# Reshaping a nanobody against a bacterial DUF5615 protein

Let me begin with the surface our nanobody covered: a largely helical patch of a bacterial DUF5615 domain-containing protein, with hydrophobic side chains bordered by charged ones.

Target: MKVLLDESLPRRLKDALEGHDVSTVRDEDWDGKKNGELLELASGRFDVFVTPDQGFEHQQNLRRIDMGVIVLIAKTNRLVDYLPLVSRLLDALASRAAWPDHPRLRLTGRCT

Starting nanobody: EVQLVESGGGLVQAGGSLRLSCVASGIISSGSLMAWYRQPPGNERDWVATIFQKLIVYADSVKGRFTVSRDNAKNTLYLQMNSLEPEDTATYYCWDQRNNIWGQGTLVTVSS

Predicted starting complex, target first:
């Protein structure tokens, strides 16, 4: 699956996503793009956009783009706090066809 | 079911080295998220390092001195501790995320 990581996520997070074609926003030279512009550029090239920005749940009409969005909510922006979410992220990527009619998923850290 | 047992702790002089082992007595997925923590006397348990697949992340306080490795054939997680300092004195624990289990701990004492 082709996965685009928001530039605000730790860069090394892509090293934890074995089995997928992972790029960051910076890898594509798209850093600094607005959310709507970024989604338009990524649509048709990527299958999933992964971001910590909760605004994607409310600000973008994802029904008009052919790409899923996963929002990762970790305790901090450090890699160590995102790693516990990776198994759930990988499960979500593997089961993308079973996502609801709204192509958005929210994964929150610290399931205690 | 899975149980974790740490070993290899002991008394060591500052500047010395120790290698800790964490043996799993059950099935653990290769590449699963596991971590080392430590609890200094009278203090809270602190994160030391995490391993997930090929990715290893260290706390700043141990980076460059400690090395994590995994031997999947032996179901064993290792912590190689070099250039030990008195501040490294603690009970060291391994943790398996999938089963949310901890070992019983192994005490490391670093004398000046």
């Amino acid at each position: 699956m082709k996965v685009l990581l928001d530039e605000s996520l730790p860069r090394r997070l892509k090293d934890a996503l074995e089995g997928h074609d992972v790029s960051t926003v910076r890898d594509e030279d798209w850093d600094g793009k607005k959310n709507g512009e970024l989604l338009e550029l990524a649509s048709g090239r990527f299958d999933v956009f992964v971001t910590p920005d909760q605004g994607f749940e409310h600000q973008q009409n994802l029904r008009r783009i052919d790409m899923g969005v996963i929002v990762l909510i970790a305790k901090t922006n450090r890699l160590v706090d995102y790693l516990p979410l990776v198994s759930r992220l990988l499960d979500a990527l593997a089961s993308r066809a079973a996502w609801p009619d709204h192509p958005r998923l929210r994964l929150t850290g610290r399931c205690t | 079911e899975v149980q974790l047992v740490e070993s290899g702790g002991g008394l060591v002089q500052a500047g010395g080295s120790l290698r800790l082992s964490c043996v799993a007595s059950g099935i653990i997925s290769s590449g699963s998220l596991m971590a080392w923590y430590r609890q200094p006397p009278g203090n809270e348990r602190d994160w030391v390092a995490t391993i997930f697949q090929k990715l290893i992340v260290y706390a700043d306080s141990v980076k460059g001195r400690f090395t994590v490795s995994r031997d999947n054939a032996k179901n064993t997680l290792y912590l190689q501790m070099n250039s030990l300092e008195p501040e490294d004195t603690a009970t060291y624990y391994c943790w398996d995320q999938r089963n949310n289990i901890w070992g019983q701990g192994t005490l490391v004492t670093v004398s000046s």

Nothing here was measured; every structure and every effect on binding was predicted. Numbering runs sequentially along each chain, without an antibody scheme.

At the start, the binder's CDR2 laid F52 against target A16 and V86, L55 against D15 and A16, and V57 against L79. Binder L33 in CDR1, W47 in the framework and Q97 in CDR3 covered target V80, L83 and P84. Each candidate came from scripted substitutions in the template, the best design so far, and was compared with it.

## L33S/F52Y/L55F

Binder L33 had rested on target L83 and P84, while F52 and L55 shared A16. The predicted consequence of L33S/F52Y/L55F was greatly weakened binding. No reliable pose emerged, and with three hydrophobic contact residues changed together, none could be singled out.

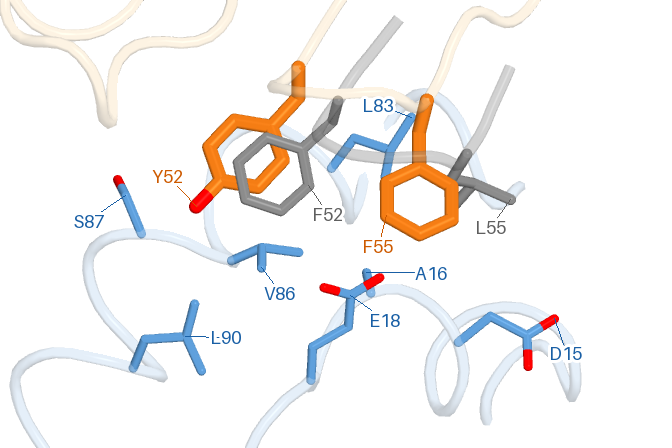
L55F and F52Y near target D15, A16, L83 and V86, with old side chains gray, new ones orange and target residues blue. Dashes in these pictures mark polar contacts in a single prediction; the discussion ignores those that don't recur across predictions.

## I56W

Binder I56, in CDR2, had only grazed target R12. Given I56W, the model expected improved binding, and this became the template. The W56 backbone hydrogen-bonded to R12. Elsewhere, binder F52 and Q97 traded contacts with V86 and P84 for S87, and R98 formed a salt bridge with D91. Since the tryptophan side chain made no evident contact, it may have helped by resettling the loop.

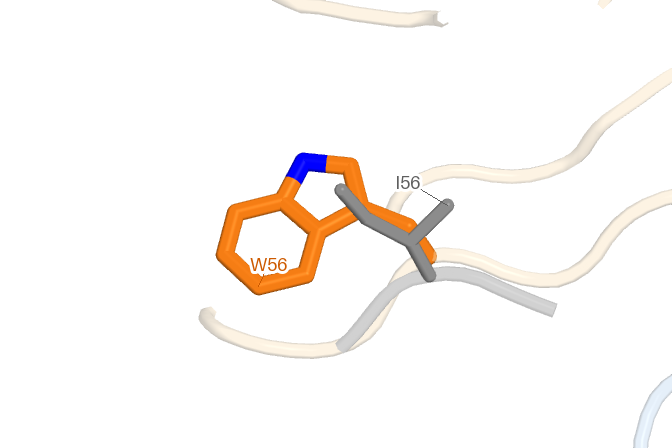
I56W, with no target residue close enough to draw.

## F52V/Q53N

Binder F52 now lay against target A16, L83, S87 and L90, while Q53 brushed A16, E18 and L90. My guess, from the prediction, was that F52V/Q53N strengthened binding, and both were carried forward. V52 met V86, and N53 packed against A16 and E18, hydrogen-bonding to the A16 backbone. Binder K54 gave up a salt bridge with E18 but bonded backbone to backbone with D15. Together, the smaller side chains perhaps let CDR2 sit closer.

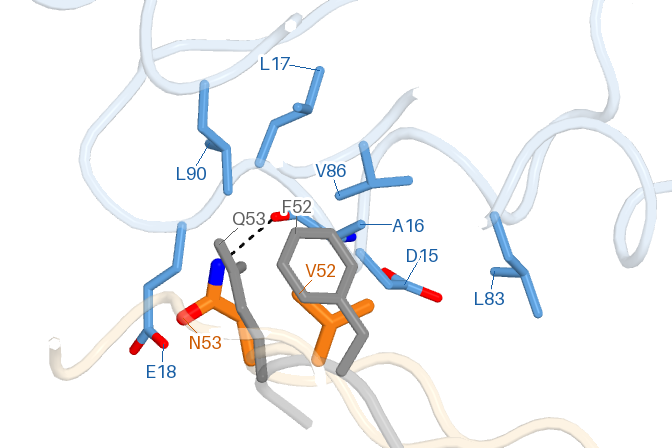
F52V and Q53N near target A16, E18, V86 and L90.

## L33H/R98H

Here we examined L33H/R98H, where binder L33 had covered target L83 and R98 had paired with D91. Predicted binding was diminished. The histidines hydrogen-bonded to S87 and D91 respectively, but binder Q97 lost its bond to the S87 side chain. Mostly neutral histidines probably substituted poorly for hydrophobic packing and a charge pair.

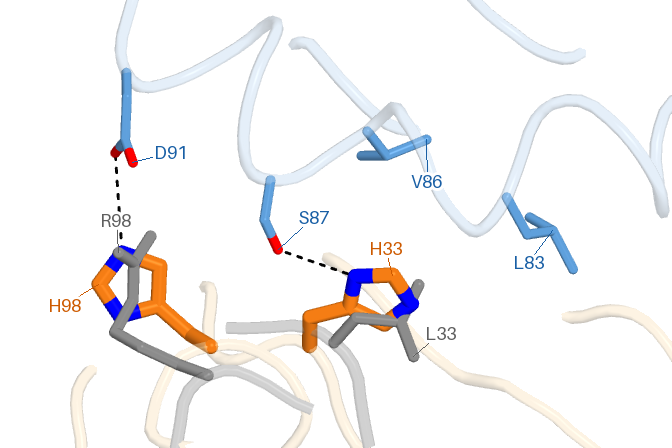
L33H and R98H near target L83, S87 and D91.

## G31R/K54Y

Binder G31, in CDR1, had skimmed target L90, and K54 had lain along D15. The computed consequence of G31R/K54Y was weaker binding. R31 reached S87 and L90 and formed a salt bridge with D91, whereas Y54 rested on E18 without the D15 backbone bond. That loss may have outweighed the gains.

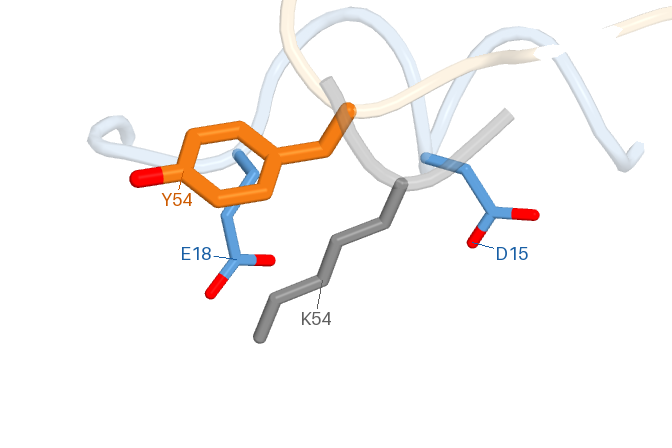
K54Y beside target D15 and E18.

## V52K

Binder V52 had nestled against target V86. Given V52K, the model expected sharply diminished binding and found no dependable pose. A long, charged side chain was presumably costly to bury in this hydrophobic spot.

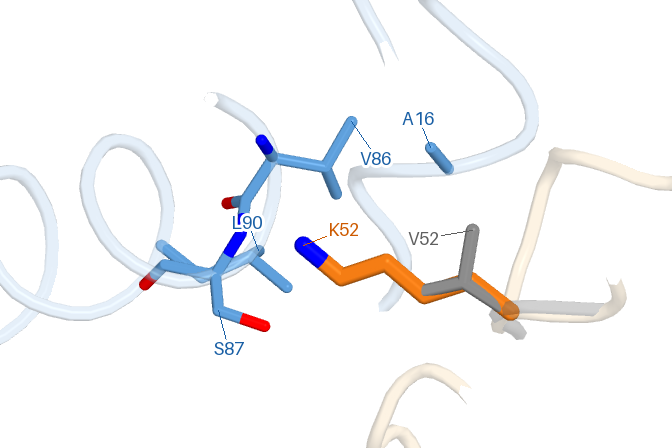
V52K, overlaid on the earlier design's pose, near target A16, V86, S87 and L90.

## G31S/L33V/N99R

Binder G31 had grazed target L90, L33 had covered L83, and N99 in CDR3 had no lasting partner. My model-based guess was that G31S/L33V/N99R strengthened binding, and all three entered the template. S31 still only grazed L90 and R99 stayed free, but V33 settled on V86 and S87. Binder V52 gained A16, while Q97 packed against P84 and moved a hydrogen bond from that residue's backbone to L83's. The contacts pointed toward V33, though the substitution was never isolated.

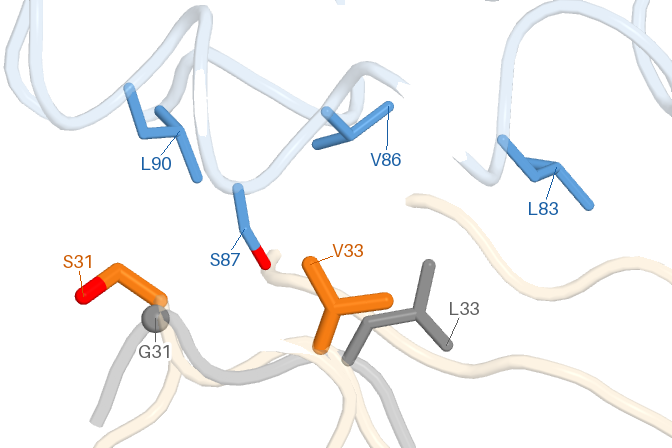
L33V and G31S near target L83, V86, S87 and L90.

## V33I/K54A/R98H

Next we examined V33I/K54A/R98H. Binder V33 had touched target V86 and S87, K54 had touched D15 and E18, and R98 had paired with D91. Modelled binding was greatly diminished. I33 kept its partners and A54 kept D15, but E18 slipped from A54, H98 disengaged, and Q97 lost its P84 packing and S87 bonds. The loosening of CDR3 seemed the likeliest cause.

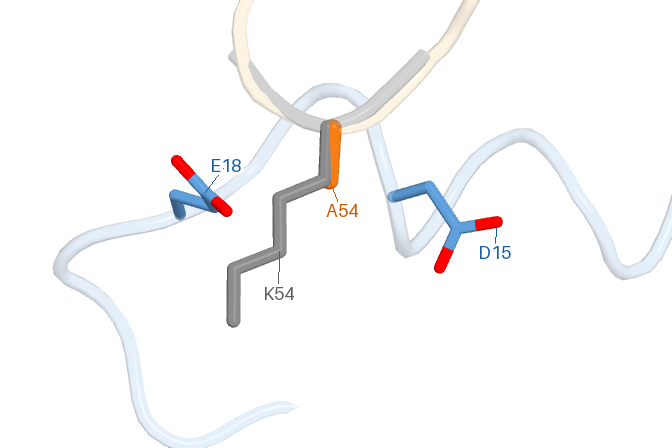
K54A beside target D15 and E18.

## S29T

Binder S29, in CDR1, had made no persistent contact with the target. The predicted consequence of S29T was essentially preserved binding, so the template stayed. T29 also went unpartnered, which probably left its extra methyl group little to affect.

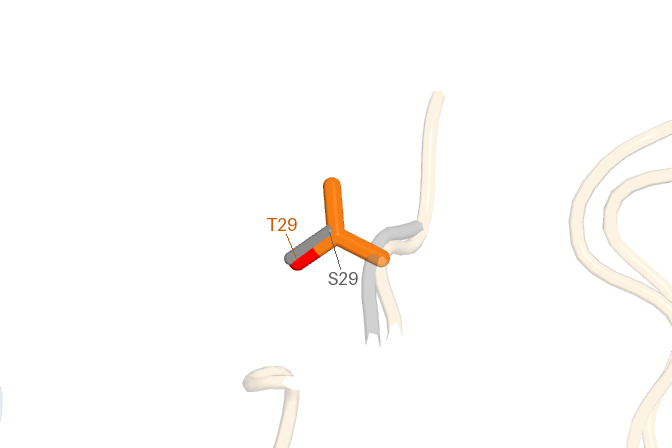
S29T, with no target residue within drawing range.

## T50H/R98V

Binder T50, in CDR2, had leaned on target L83, and R98 had paired with D91. Given T50H/R98V, the model expected diminished binding. H50 retained L83, but V98 merely brushed S87, V33 left V86, and Q97 lost its S87 backbone bond. Valine cannot pair with a carboxylate, though the bulkier histidine may also have contributed.

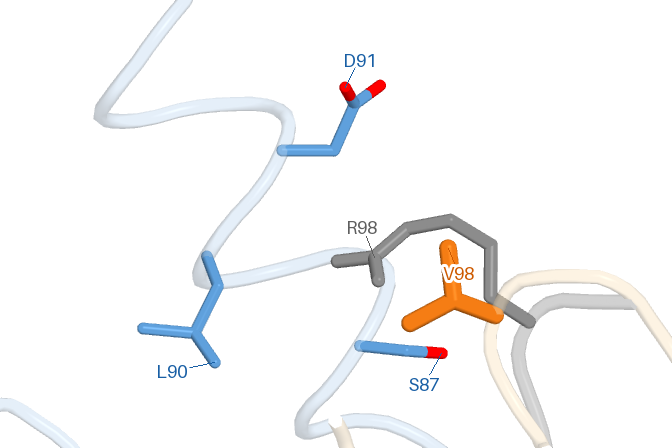
R98V near target S87, L90 and D91.

## L55N/R98Q

Binder L55 had fitted among target R12, D15, A16 and L79, while R98 had held D91. My guess from the modelling was that L55N/R98Q greatly weakened binding. The nanobody docked differently, and neither new residue held a contact. Apparently, neutral amides could not stand in for both a hydrophobic anchor and a salt bridge.

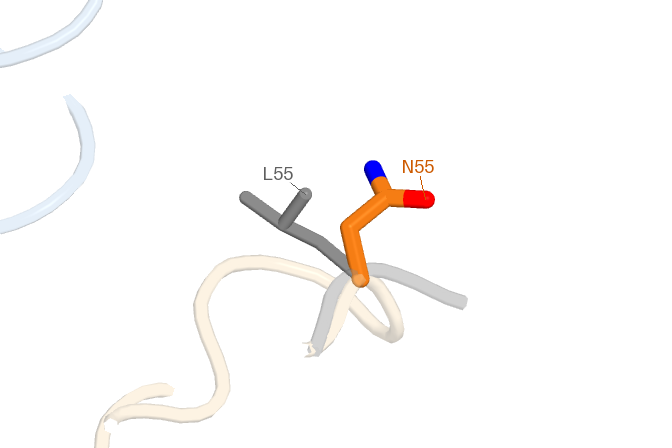
L55N, with the old binder overlaid on the new pose and no target residue near enough to draw.

## S30R/S31A/L55S

Here we examined S30R/S31A/L55S. Binder S30 had been free, S31 had grazed target L90, and L55 had filled its site between R12 and L79. Predicted binding fell steeply. In an altered pose, R30 stayed free, A31 brushed E18, and S55 hydrogen-bonded to R12. Losing the leucine's packing was the plausible cause, though not the only change.

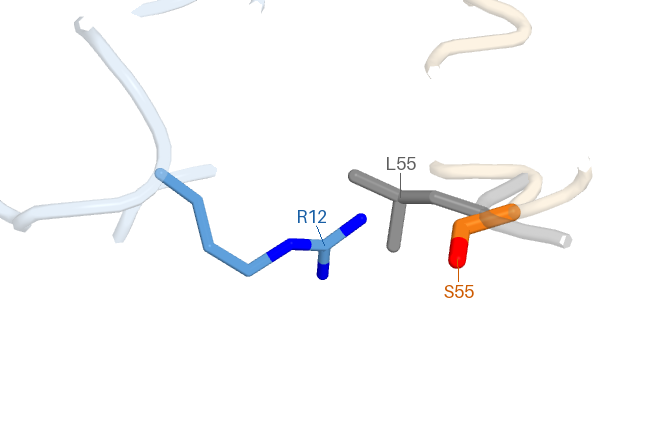
L55S near target R12, with the old binder overlaid on the new pose.

## L55Q

This candidate changed only binder L55, the partner of target R12, D15, A16 and L79. The computed consequence of L55Q was weakened binding. The pose shifted, and Q55 hydrogen-bonded to R12. A polar bond apparently could not repay the lost hydrophobic packing, in keeping with the asparagine and serine candidates.

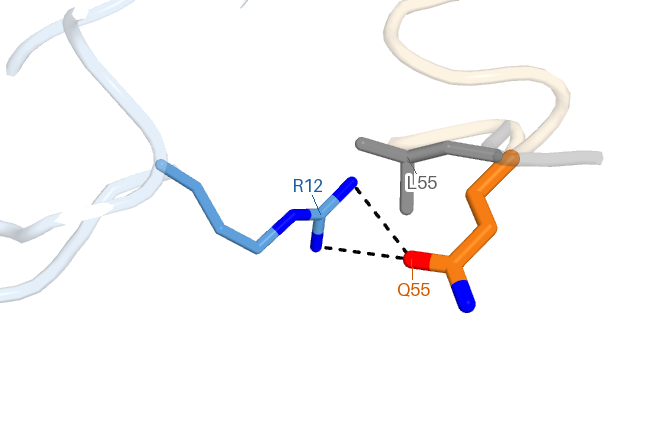
L55Q near target R12, with the old binder superposed on the new pose.

## V33Q/L55Q/W56Y

Binder V33 had rested on target V86 and S87, L55 had reached from R12 to L79, and W56 had bonded to R12 through its backbone. Given V33Q/L55Q/W56Y, the model expected much poorer binding, and no credible pose remained. L55Q alone had cost less, suggesting that one or both companions added damage.

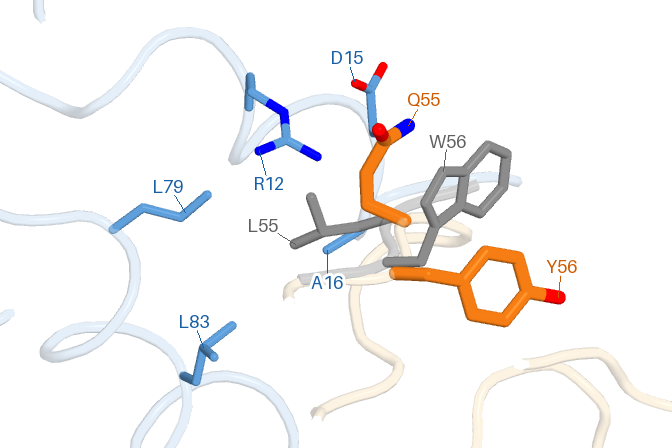
L55Q and W56Y, overlaid on the earlier design's pose, near target R12, D15, A16 and L79.

## K54D

Binder K54 had packed against target D15 and E18, bonding to the D15 backbone. My guess, following the prediction, was that K54D severely weakened binding. D54 formed a salt bridge with R12, but in a different pose. Repulsion from the two acidic target residues probably displaced the loop.

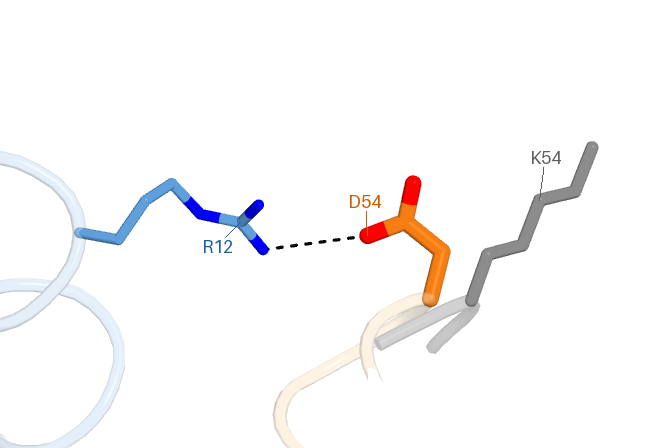
K54D near target R12, with the old binder overlaid on the new pose.

## L55F

We then examined L55F alone, replacing the binder leucine that sat among target R12, D15, A16 and L79. Modelled binding was greatly diminished, with no trustworthy pose. Hydrophobicity was evidently not enough: the rigid ring was probably too large or awkwardly shaped. This substitution could also have accounted for the first candidate's result.

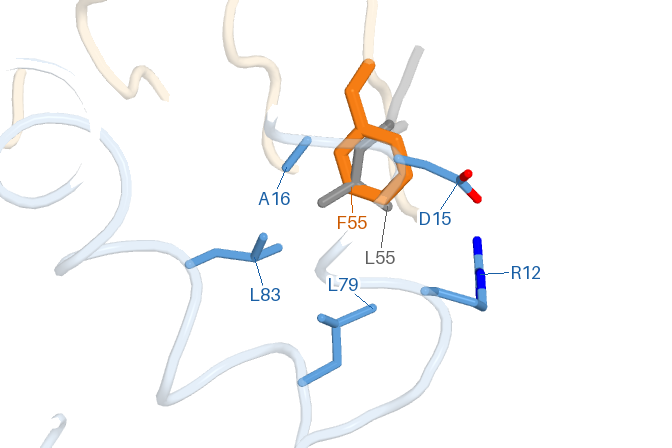
L55F among target R12, D15, A16, L79 and L83.

## V33T

Binder V33 had sat against target V86 and S87. The predicted consequence of V33T was weaker binding. T33 only skimmed S87, binder V52 lost A16, and Q97 lost its L83 bond and P84 packing. Threonine nearly matches valine in shape, so the hydroxyl's polarity was the likely problem.

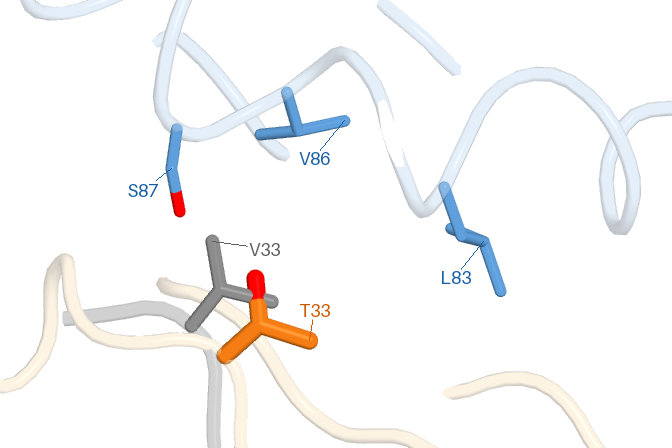
V33T near target L83, V86 and S87.

## V33Y/V52L/Q97H

Binder V33 and V52 had shared target V86, while Q97 had hydrogen-bonded to L83 and S87. Given V33Y/V52L/Q97H, the model expected greatly diminished binding. Y33 bonded to the L83 backbone and L52 retained A16 and V86, but H97 hardly reached S87. Binder R98 lost D91, although D60 gained a salt bridge with target R78. The added bulk may have pried CDR3 away.

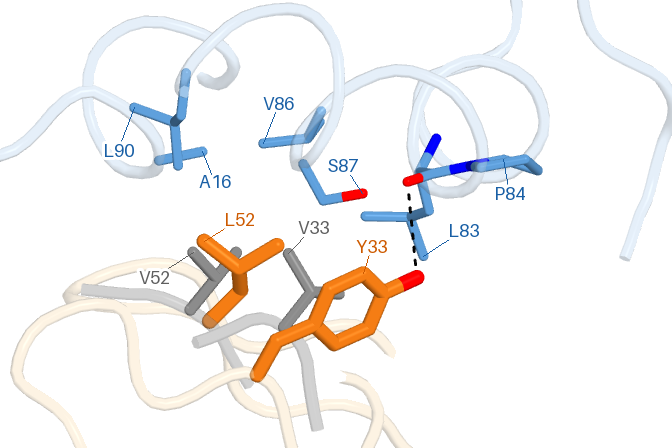
V52L and V33Y near target A16, L83, V86 and S87.

## What this target wanted

The best design carried G31S/L33V/F52V/Q53N/I56W/N99R. It was predicted to bind far better than the start, with moderate confidence in the modelled interface.

Final nanobody: EVQLVESGGGLVQAGGSLRLSCVASGIISSSSVMAWYRQPPGNERDWVATIVNKLWVYADSVKGRFTVSRDNAKNTLYLQMNSLEPEDTATYYCWDQRRNIWGQGTLVTVSS

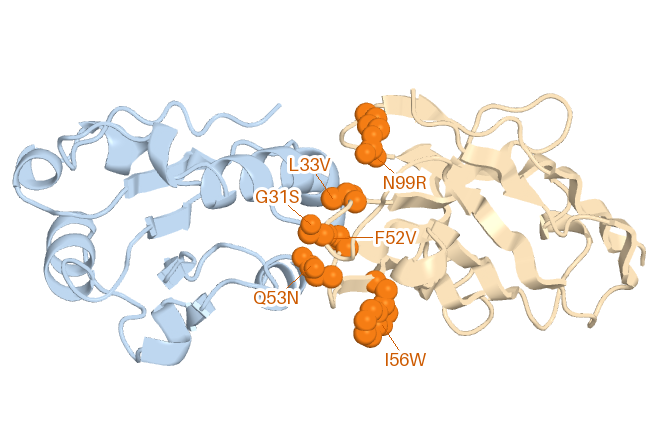
The final complex, with the target pale blue, the binder pale orange and side chains that differ from the start as orange spheres.

The predictions favored compact hydrophobic side chains at the center: binder V33 and V52 against target V86, and specifically leucine at 55, among R12, D15, A16 and L79. Binder W47, T50 and V57 covered the neighboring V80, L83 and L79.

Around that core, they favored binder N53, K54 and W56, hydrogen-bonding to target A16, D15 and R12, largely through backbone atoms. In CDR3, they favored Q97 bonding to L83 and S87, and positively charged R98 opposite D91, although neither was changed alone.

They disfavored a polar residue at binder position 33, lysine at 52, an acid at 54, and polar or aromatic replacements at 55. New hydrogen bonds or salt bridges generally did not compensate when the existing fit was disturbed.